# Fitting an antibody to ribosome-associated protein Y

A valine in the first strand of ribosome-associated protein Y (PSrp-1), from Bacteroidota, offers its backbone for hydrogen bonding. Around it, a charged helix and neighbouring strands form the target site for an antibody Fv. All structures here are computed, and every effect on binding is a prediction drawn from the modelled interface, not a measurement.

Target: MKITVQAMGLTPHQPLEEYLDKKLNKLDTFYDKILECQVFLKVENTSEKENKTTEIILAVPGDDIVVKKTCATFEEAIDKCYDIAKKLLIKKKEKN

Starting design: VH: QVQLVQSGAEVKKPGASVKVSCKGSGYTLTAYRIHWVRQAPGQRLEWIGEINPYNGETKYNQKFKGRVTLTVDISASTAYMELSSLRSEDTAVYYCARPLSLSVTGLGIWGQGTLVTVSS VL: DVVMTQSPLSLPVTPGEPASISCRSSQSVLSRLGINFLNWYLQKPGQSPQLLIYGASNRASGVPDRFSGSGSGTDFTLKISRVEAEDVGVYYCMQDLQSPYTFGQGTKVEIK

The predicted pose of the binder on its target:
Amino acid sequence: MKITVQAMGLTPHQPLEEYLDKKLNKLDTFYDKILECQVFLKVENTSEKENKTTEIILAVPGDDIVVKKTCATFEEAIDKCYDIAKKLLIKKKEKN
Amino acid sequence: QVQLVQSGAEVKKPGASVKVSCKGSGYTLTAYRIHWVRQAPGQRLEWIGEINPYNGETKYNQKFKGRVTLTVDISASTAYMELSSLRSEDTAVYYCARPLSLSVTGLGIWGQGTLVTVSS
Amino acid sequence: DVVMTQSPLSLPVTPGEPASISCRSSQSVLSRLGINFLNWYLQKPGQSPQLLIYGASNRASGVPDRFSGSGSGTDFTLKISRVEAEDVGVYYCMQDLQSPYTFGQGTKVEIK
């Protein structure tokens, strides 16, 4: 699985990149036909406390999987995106 | 500072095996895939394979099928490449490399290289 | 395997002149999500390769802005707007979309 990460409004520190990579490698275990994974990390321009957005795009056979969450931390947003992506990948494997 | 430091030069006979080490420092080894690339004298760079140190998953250039094994010792922060059934054409400098970050997709950090000489 | 073909293979230049190196792939290296998995490396004499350009057009950190990459799909170009003496070495393009990842033949840049 090819992984690309784009960060807007931040430079991800090493612990955040390690956390993200760990989660993405786990997704690869649920469906063996993920072609590419693209991740966007963005700090939203808002006064809201929950302003850390993670978007994960998984290129798979058929329609791509797109999950986007905004939370108080990137780790929380990554976790919520992971949980949804996992469910969708399992469903896609079962349809194959 | 992030570094990849490789083991020293090796001289081998045809038919033998060689195991090159690549010690990572300044980062958590499991965070990034380790690639192996070689360069025979006067020749282009040639990708050998990659290993994901997190889960042990490997991809190999099929040119080396059955002769190359990539492994990781997480506790030693070290990746290994073993090449068996050596031939004279396996004489090359062997590099380990990793991406600089997840946002920089090319190989941004390289070991110093390990010369492996196979002489008949 | 994706074959990467560079042109020219030898490029003698005078310092201060521009240089241009072409790289063609036998198959598209543009991914489904729109990323060109095309990298450029410089290998100076006696050194490990160093990353110059990733994703066809992005300069790696610390690479001077006289280096630029362009192209998409199968045709790519590395440009050096003004060659300096420290730019001598062999330039390689590399695709990392399809296993096995493959390099071009190299373009040797020399000062005349």

Numbering is sequential along each chain, not by an antibody scheme. Each variant is made from the best design so far, the incumbent, and compared with it.

## 1. Light-chain F37D

Problem: Light-chain F37, in CDR-L1, rests against target K2 and T4. Claim: the F37D variant binds better than the incumbent. Agree or disagree?

Solution: Disagree; it is predicted to bind worse. Aspartate forms a salt bridge with K2 but loses T4, suggesting that the ring's broader packing is worth more than the charge pair.

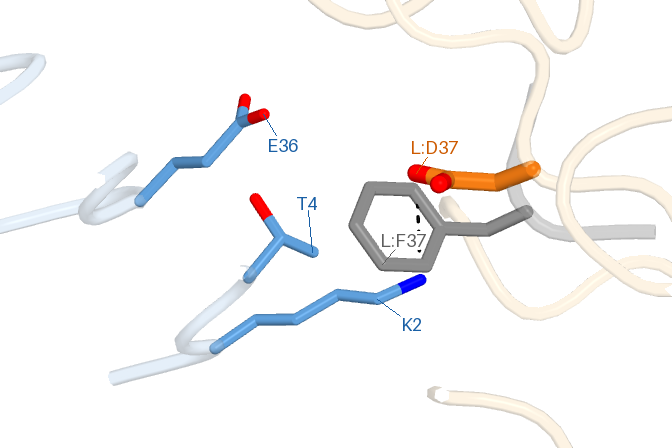
Light-chain F37D, with the old side chain gray, the new one orange, and target K2, T4 and E36 blue. Each close-up shows one of several predicted models, with close polar atoms joined by dashes; a bond that most other predictions lack is treated as absent in the text.

## 2. Heavy-chain Y32F

Problem: Heavy-chain Y32, in CDR-H1, hydrogen-bonds to target E17. Is binding increased, decreased or unchanged by Y32F?

Solution: Increased, by prediction, and this variant becomes the incumbent. Phenylalanine lacks the hydroxyl and only grazes target E17 and D21, so the contacts do not explain the gain.

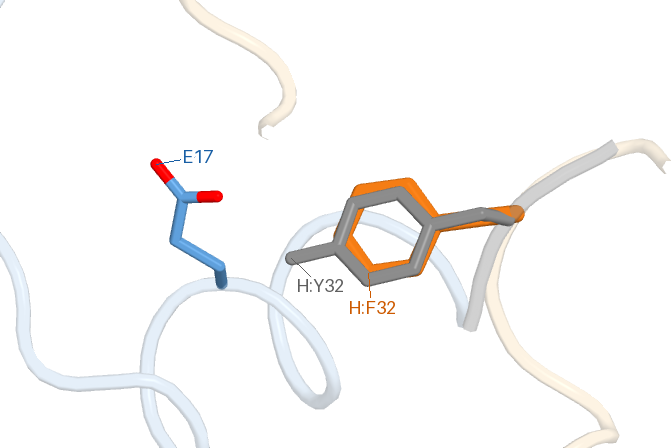
Heavy-chain Y32F beside target E17.

## 3. Heavy-chain L102P

Problem: Heavy-chain L102, in CDR-H3, nestles among target V5, E17, L20 and D21. Its backbone hydrogen-bonds to E17 and to the backbone of V5. Is binding lower or higher after L102P?

Solution: Far lower in the prediction, which finds no reliable pose. Proline has no backbone NH to donate and cannot reach as far as leucine, so it probably disrupts both bonding and packing.

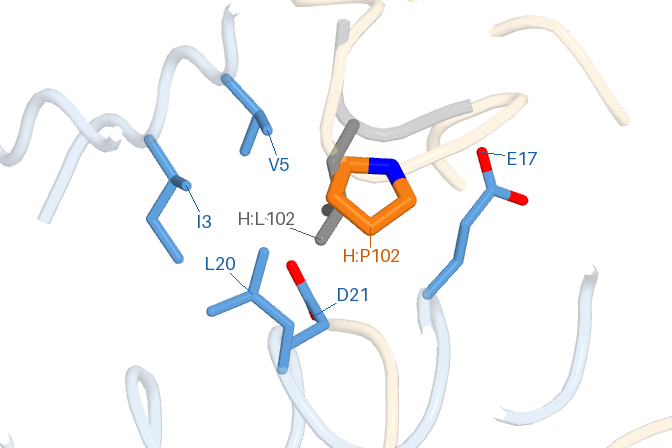
Heavy-chain L102P with target I3, V5, E17, L20 and D21.

## 4. Heavy-chain N52L

Problem: Heavy-chain N52, in CDR-H2, hydrogen-bonds to target N25. Could N52L cost the binder some of its grip?

Solution: No, the predicted grip tightens, and the mutation joins the incumbent. Leucine lies against N25, while heavy-chain A31 gains contact with target K22, and heavy-chain F32 with target E17 and E18. Trading a polar bond for packing may seat the loops more snugly on the helix.

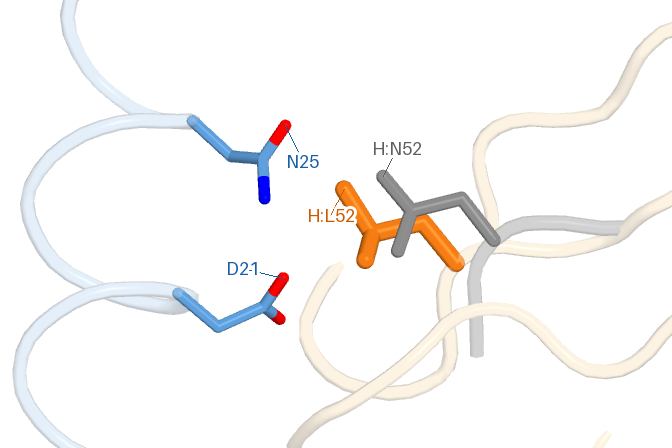
Heavy-chain N52L near target D21 and N25.

## 5. Light-chain L33H

Problem: Light-chain L33, in CDR-L1, covers target E36, Q38, I57 and A59, and its backbone hydrogen-bonds to E36. Is L33H affinity-enhancing, affinity-reducing or neutral?

Solution: Strongly affinity-reducing, as computed. Histidine touches the same residues and bonds to target D64, but the backbone bond disappears, as does the newly gained heavy-chain A31 and F32 packing. A polar ring probably fits this partly hydrophobic patch poorly.

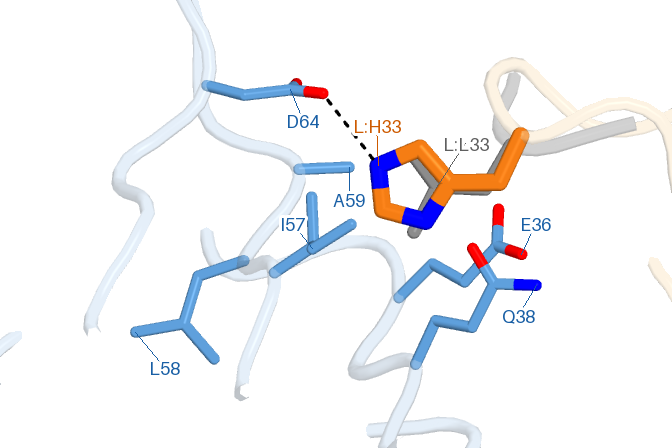
Light-chain L33H with target E36, Q38, I57, A59 and D64.

## 6. Heavy-chain N55S

Problem: Heavy-chain N55, in CDR-H2, has no lasting contact with the target. Claim: N55S makes a better binder. Agree or disagree?

Solution: Disagree; predicted binding is about equal, and the incumbent stays. Serine does not engage the target either, which likely explains the tie.

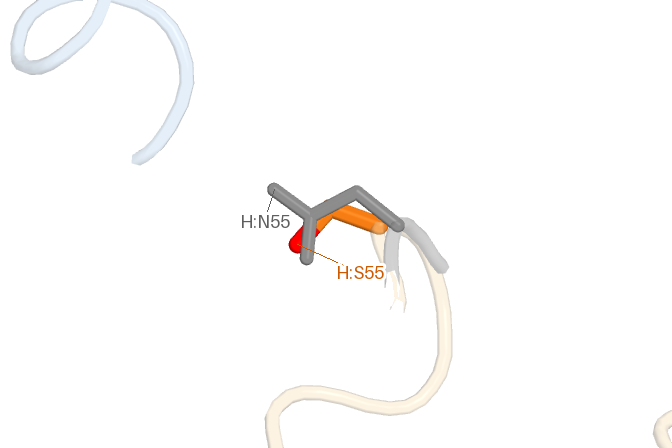
Heavy-chain N55S, with no target residue close enough to draw.

## 7. Heavy-chain T28S

Problem: Heavy-chain T28, in CDR-H1, hydrogen-bonds to target E18 through both backbone and side chain. Does T28S leave binding increased, decreased or unchanged?

Solution: Essentially unchanged in the model, so threonine stays. Serine only brushes target E18 and K22, suggesting that the old bonds add little.

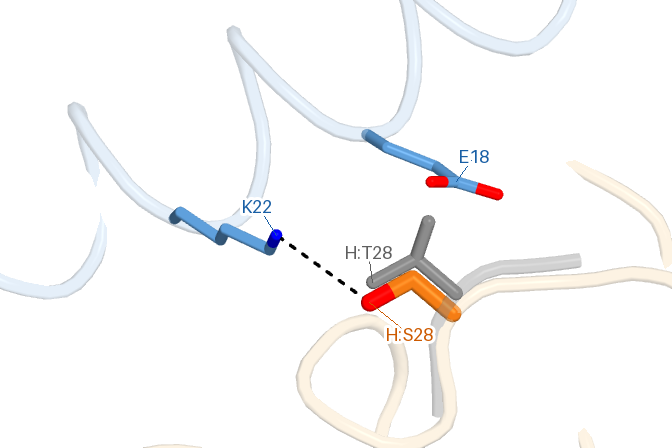
Heavy-chain T28S beside target E18 and K22.

## 8. Heavy-chain T28H

Problem: T28H puts a ring in place of the same threonine bonded to target E18. Is binding lower or higher?

Solution: Neither; it is predicted to be essentially the same, and the incumbent stays. Histidine leans on E18 without the hydrogen bonds, and heavy-chain A31 loses target K22. The position appears tolerant of size.

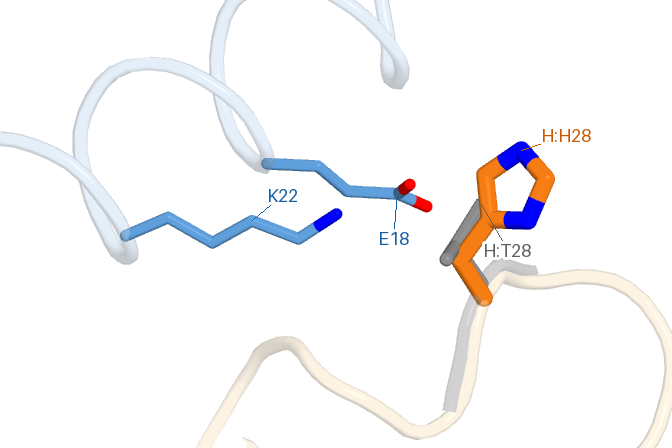
Heavy-chain T28H beside target E18 and K22.

## 9. Light-chain L33G

Problem: L33G removes the CDR-L1 side chain that covers target E36, Q38, I57 and A59. Could it cost some grip?

Solution: Yes, the modelled grip loosens. Glycine makes backbone hydrogen bonds to E36 and Q38, but the packing vanishes, and heavy-chain G26 loses its bond to target Q14. As with histidine, a new polar bond seems a poor substitute for leucine's nonpolar fit.

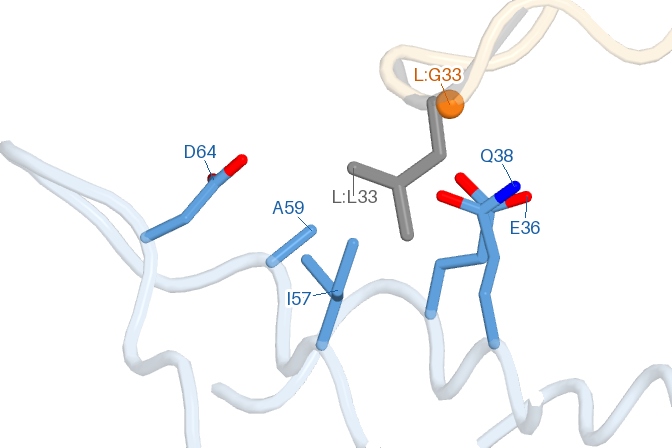
Light-chain L33G with target E36, Q38, I57, A59 and D64.

## 10. Heavy-chain L102N

Problem: Heavy-chain L102 now touches target I3 as well as V5, E17, L20 and D21, and retains its backbone bonds. Is L102N affinity-enhancing, affinity-reducing or neutral?

Solution: Sharply affinity-reducing by prediction, with no trustworthy placement of the antibody. Asparagine keeps the backbone NH and roughly leucine's size, so the likely missing ingredient is hydrophobic contact with I3, V5 and L20.

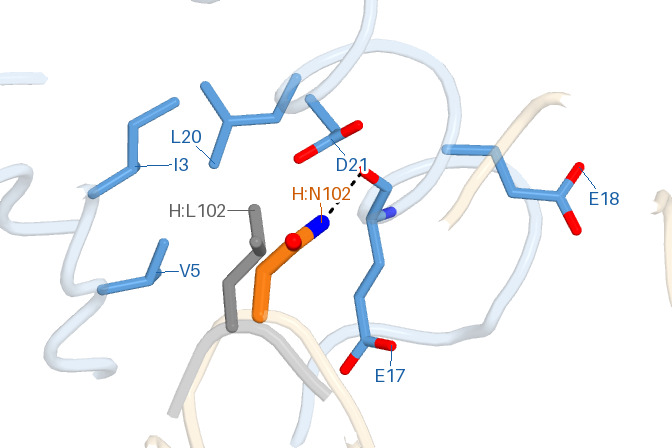
Heavy-chain L102N with target I3, V5, E17, E18, L20 and D21.

## 11. Heavy-chain S103W

Problem: Heavy-chain S103, in CDR-H3, hydrogen-bonds to the backbone of target V5. Claim: the S103W variant binds better than the incumbent. Agree or disagree?

Solution: Disagree; it is expected to bind worse. Tryptophan spreads over target V5, Q6, P12, E17 and L41 but gives up the hydrogen bond. Heavy-chain A31, F32 and L102 lose target K22, E18 and I3, respectively, so its bulk may push the loops out of place.

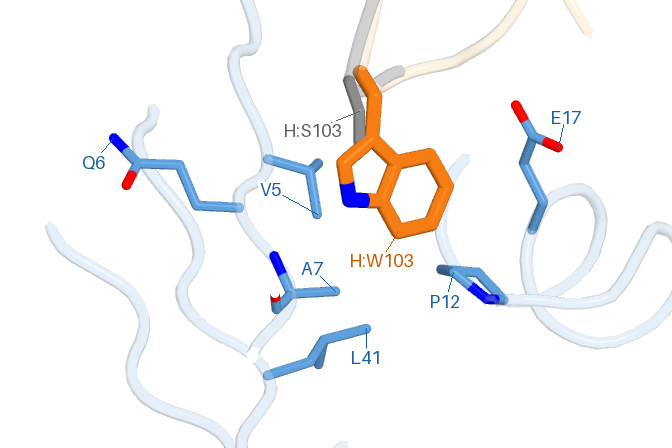
Heavy-chain S103W among target V5, Q6, P12, E17 and L41.

## 12. Heavy-chain S103E

Problem: S103E replaces that serine, bonded to target V5, with an acid. Is binding increased, decreased or unchanged?

Solution: Greatly decreased, as computed, and the pose becomes uncertain. Like tryptophan, glutamate may be too large here, and it may also be repelled by nearby target E17.

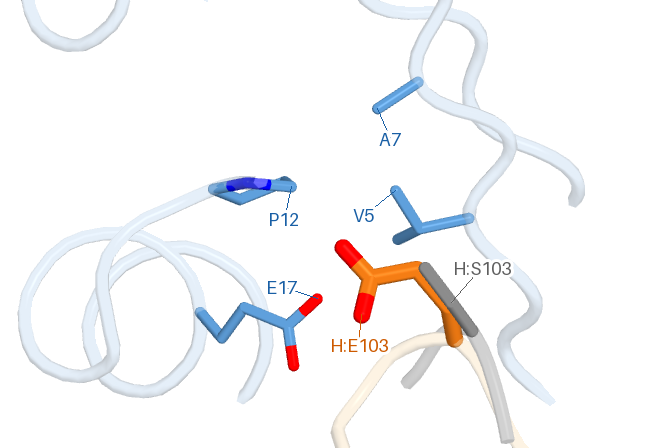
Heavy-chain S103E laid onto the earlier design's pose, with target V5, A7, P12 and E17.

## 13. Light-chain I35L

Problem: Light-chain I35, in CDR-L1, sits against target T4. Is binding lower or higher after I35L?

Solution: Neither; the prediction is about the same, and isoleucine stays. Leucine keeps T4 and adds target Q38, while heavy-chain G26 loses target Q14 and heavy-chain L102 loses target L20. These changes may cancel out.

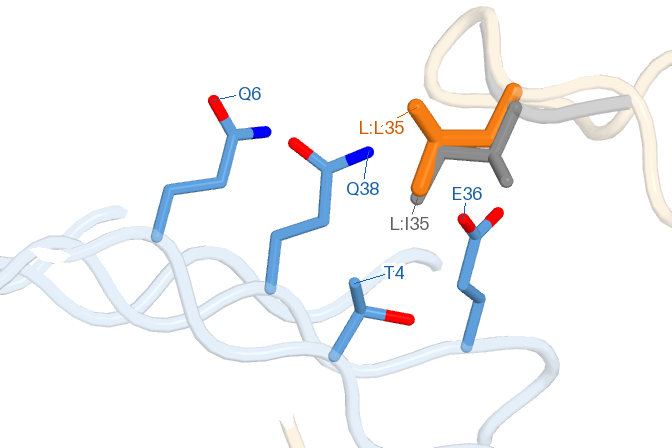
Light-chain I35L with target T4, Q6, E36 and Q38.

## 14. Light-chain Y101F

Problem: Light-chain Y101, in CDR-L3, lies against target K2. Could Y101F cost some grip?

Solution: No, the predicted grip stays about as before, and tyrosine is retained. Phenylalanine makes the same contact, suggesting that the hydroxyl is dispensable.

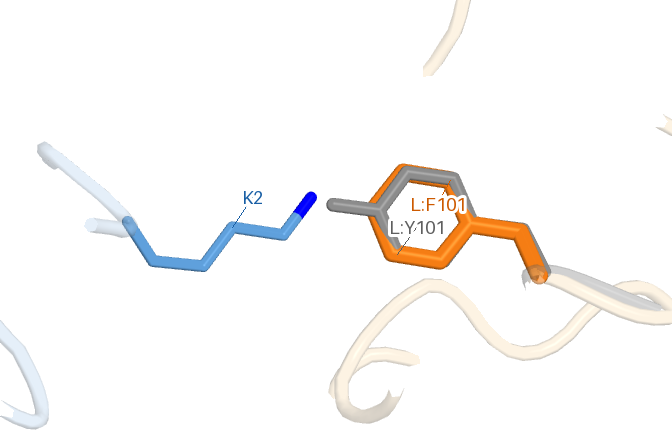
Light-chain Y101F beside target K2.

## 15. Heavy-chain Y27N

Problem: Heavy-chain Y27, in CDR-H1, only skims target Q14 and E18. Is Y27N affinity-enhancing, affinity-reducing or neutral?

Solution: Neutral in the model, so the incumbent stays. Asparagine makes no persistent contact. Heavy-chain F32 gains target D21 and heavy-chain S103 bonds to target E17, while heavy-chain G26 and Y54 lose contacts with target Q14 and K26, respectively. The ring seems peripheral.

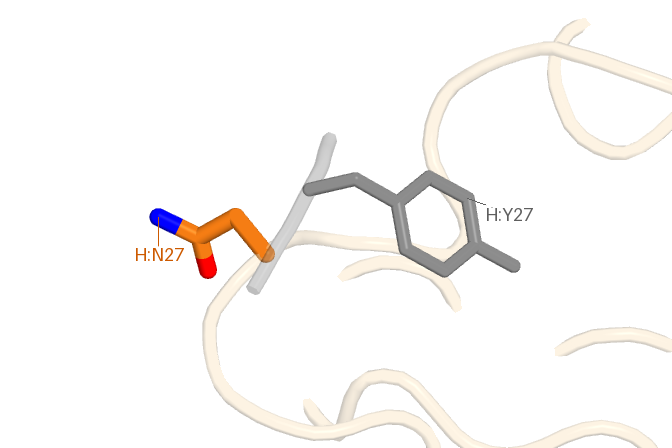
Heavy-chain Y27N, with the old binder laid onto the new pose and no target residue close enough to draw.

## 16. Heavy-chain R33E

Problem: Heavy-chain R33, in CDR-H1, hydrogen-bonds to target N25. Claim: R33E makes a better binder. Agree or disagree?

Solution: Disagree; predicted binding is far worse, and no dependable pose emerges. Glutamate removes a hydrogen-bond donor and probably brings an unwelcome negative charge toward the helix bearing target E17, E18 and D21.

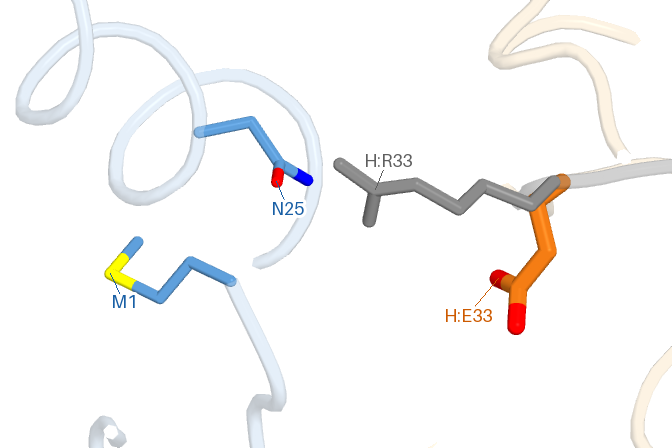
Heavy-chain R33E laid onto the earlier design's pose, with target M1 and N25.

## What does this target want?

The best design carries heavy-chain Y32F and N52L. It is predicted to bind far better than the start, with a confidently modelled interface.

Final design: VH: QVQLVQSGAEVKKPGASVKVSCKGSGYTLTAFRIHWVRQAPGQRLEWIGEILPYNGETKYNQKFKGRVTLTVDISASTAYMELSSLRSEDTAVYYCARPLSLSVTGLGIWGQGTLVTVSS VL: DVVMTQSPLSLPVTPGEPASISCRSSQSVLSRLGINFLNWYLQKPGQSPQLLIYGASNRASGVPDRFSGSGSGTDFTLKISRVEAEDVGVYYCMQDLQSPYTFGQGTKVEIK

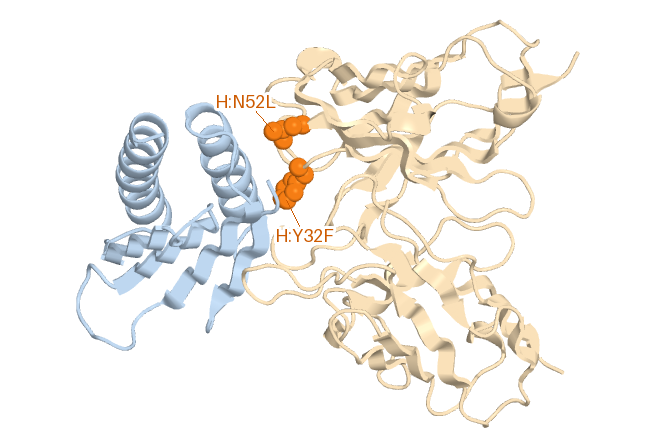
The final complex, with the target pale blue, the binder pale orange, and the side chains changed by heavy-chain Y32F and N52L as orange spheres.

At the centre, the predictions favor heavy-chain L102, a hydrophobic side chain between strand and helix whose backbone pairs with target V5, followed by the small, hydrogen-bonding heavy-chain S103. Along the helix they favor nonpolar heavy-chain F32 and L52, with heavy-chain R33 kept as a positively charged donor to target N25.

On the strands, they favor aliphatic light-chain L33 over target I57 and A59, and aromatic light-chain F37 across target K2 and T4. Salt bridges from light-chain R32 to target D64 and from light-chain D96 to target K2 appear in both the starting and final models, though no variant tests them.

Heavy-chain positions 27, 28 and 55 and light-chain positions 35 and 101 tolerate the substitutions tried, without clear gain. The predictions disfavor proline or asparagine at heavy-chain 102, bulk or acid at heavy-chain 103, charge reversal at heavy-chain 33, and trading the nonpolar side chains at light-chain 33 and 37 for a new hydrogen bond or salt bridge.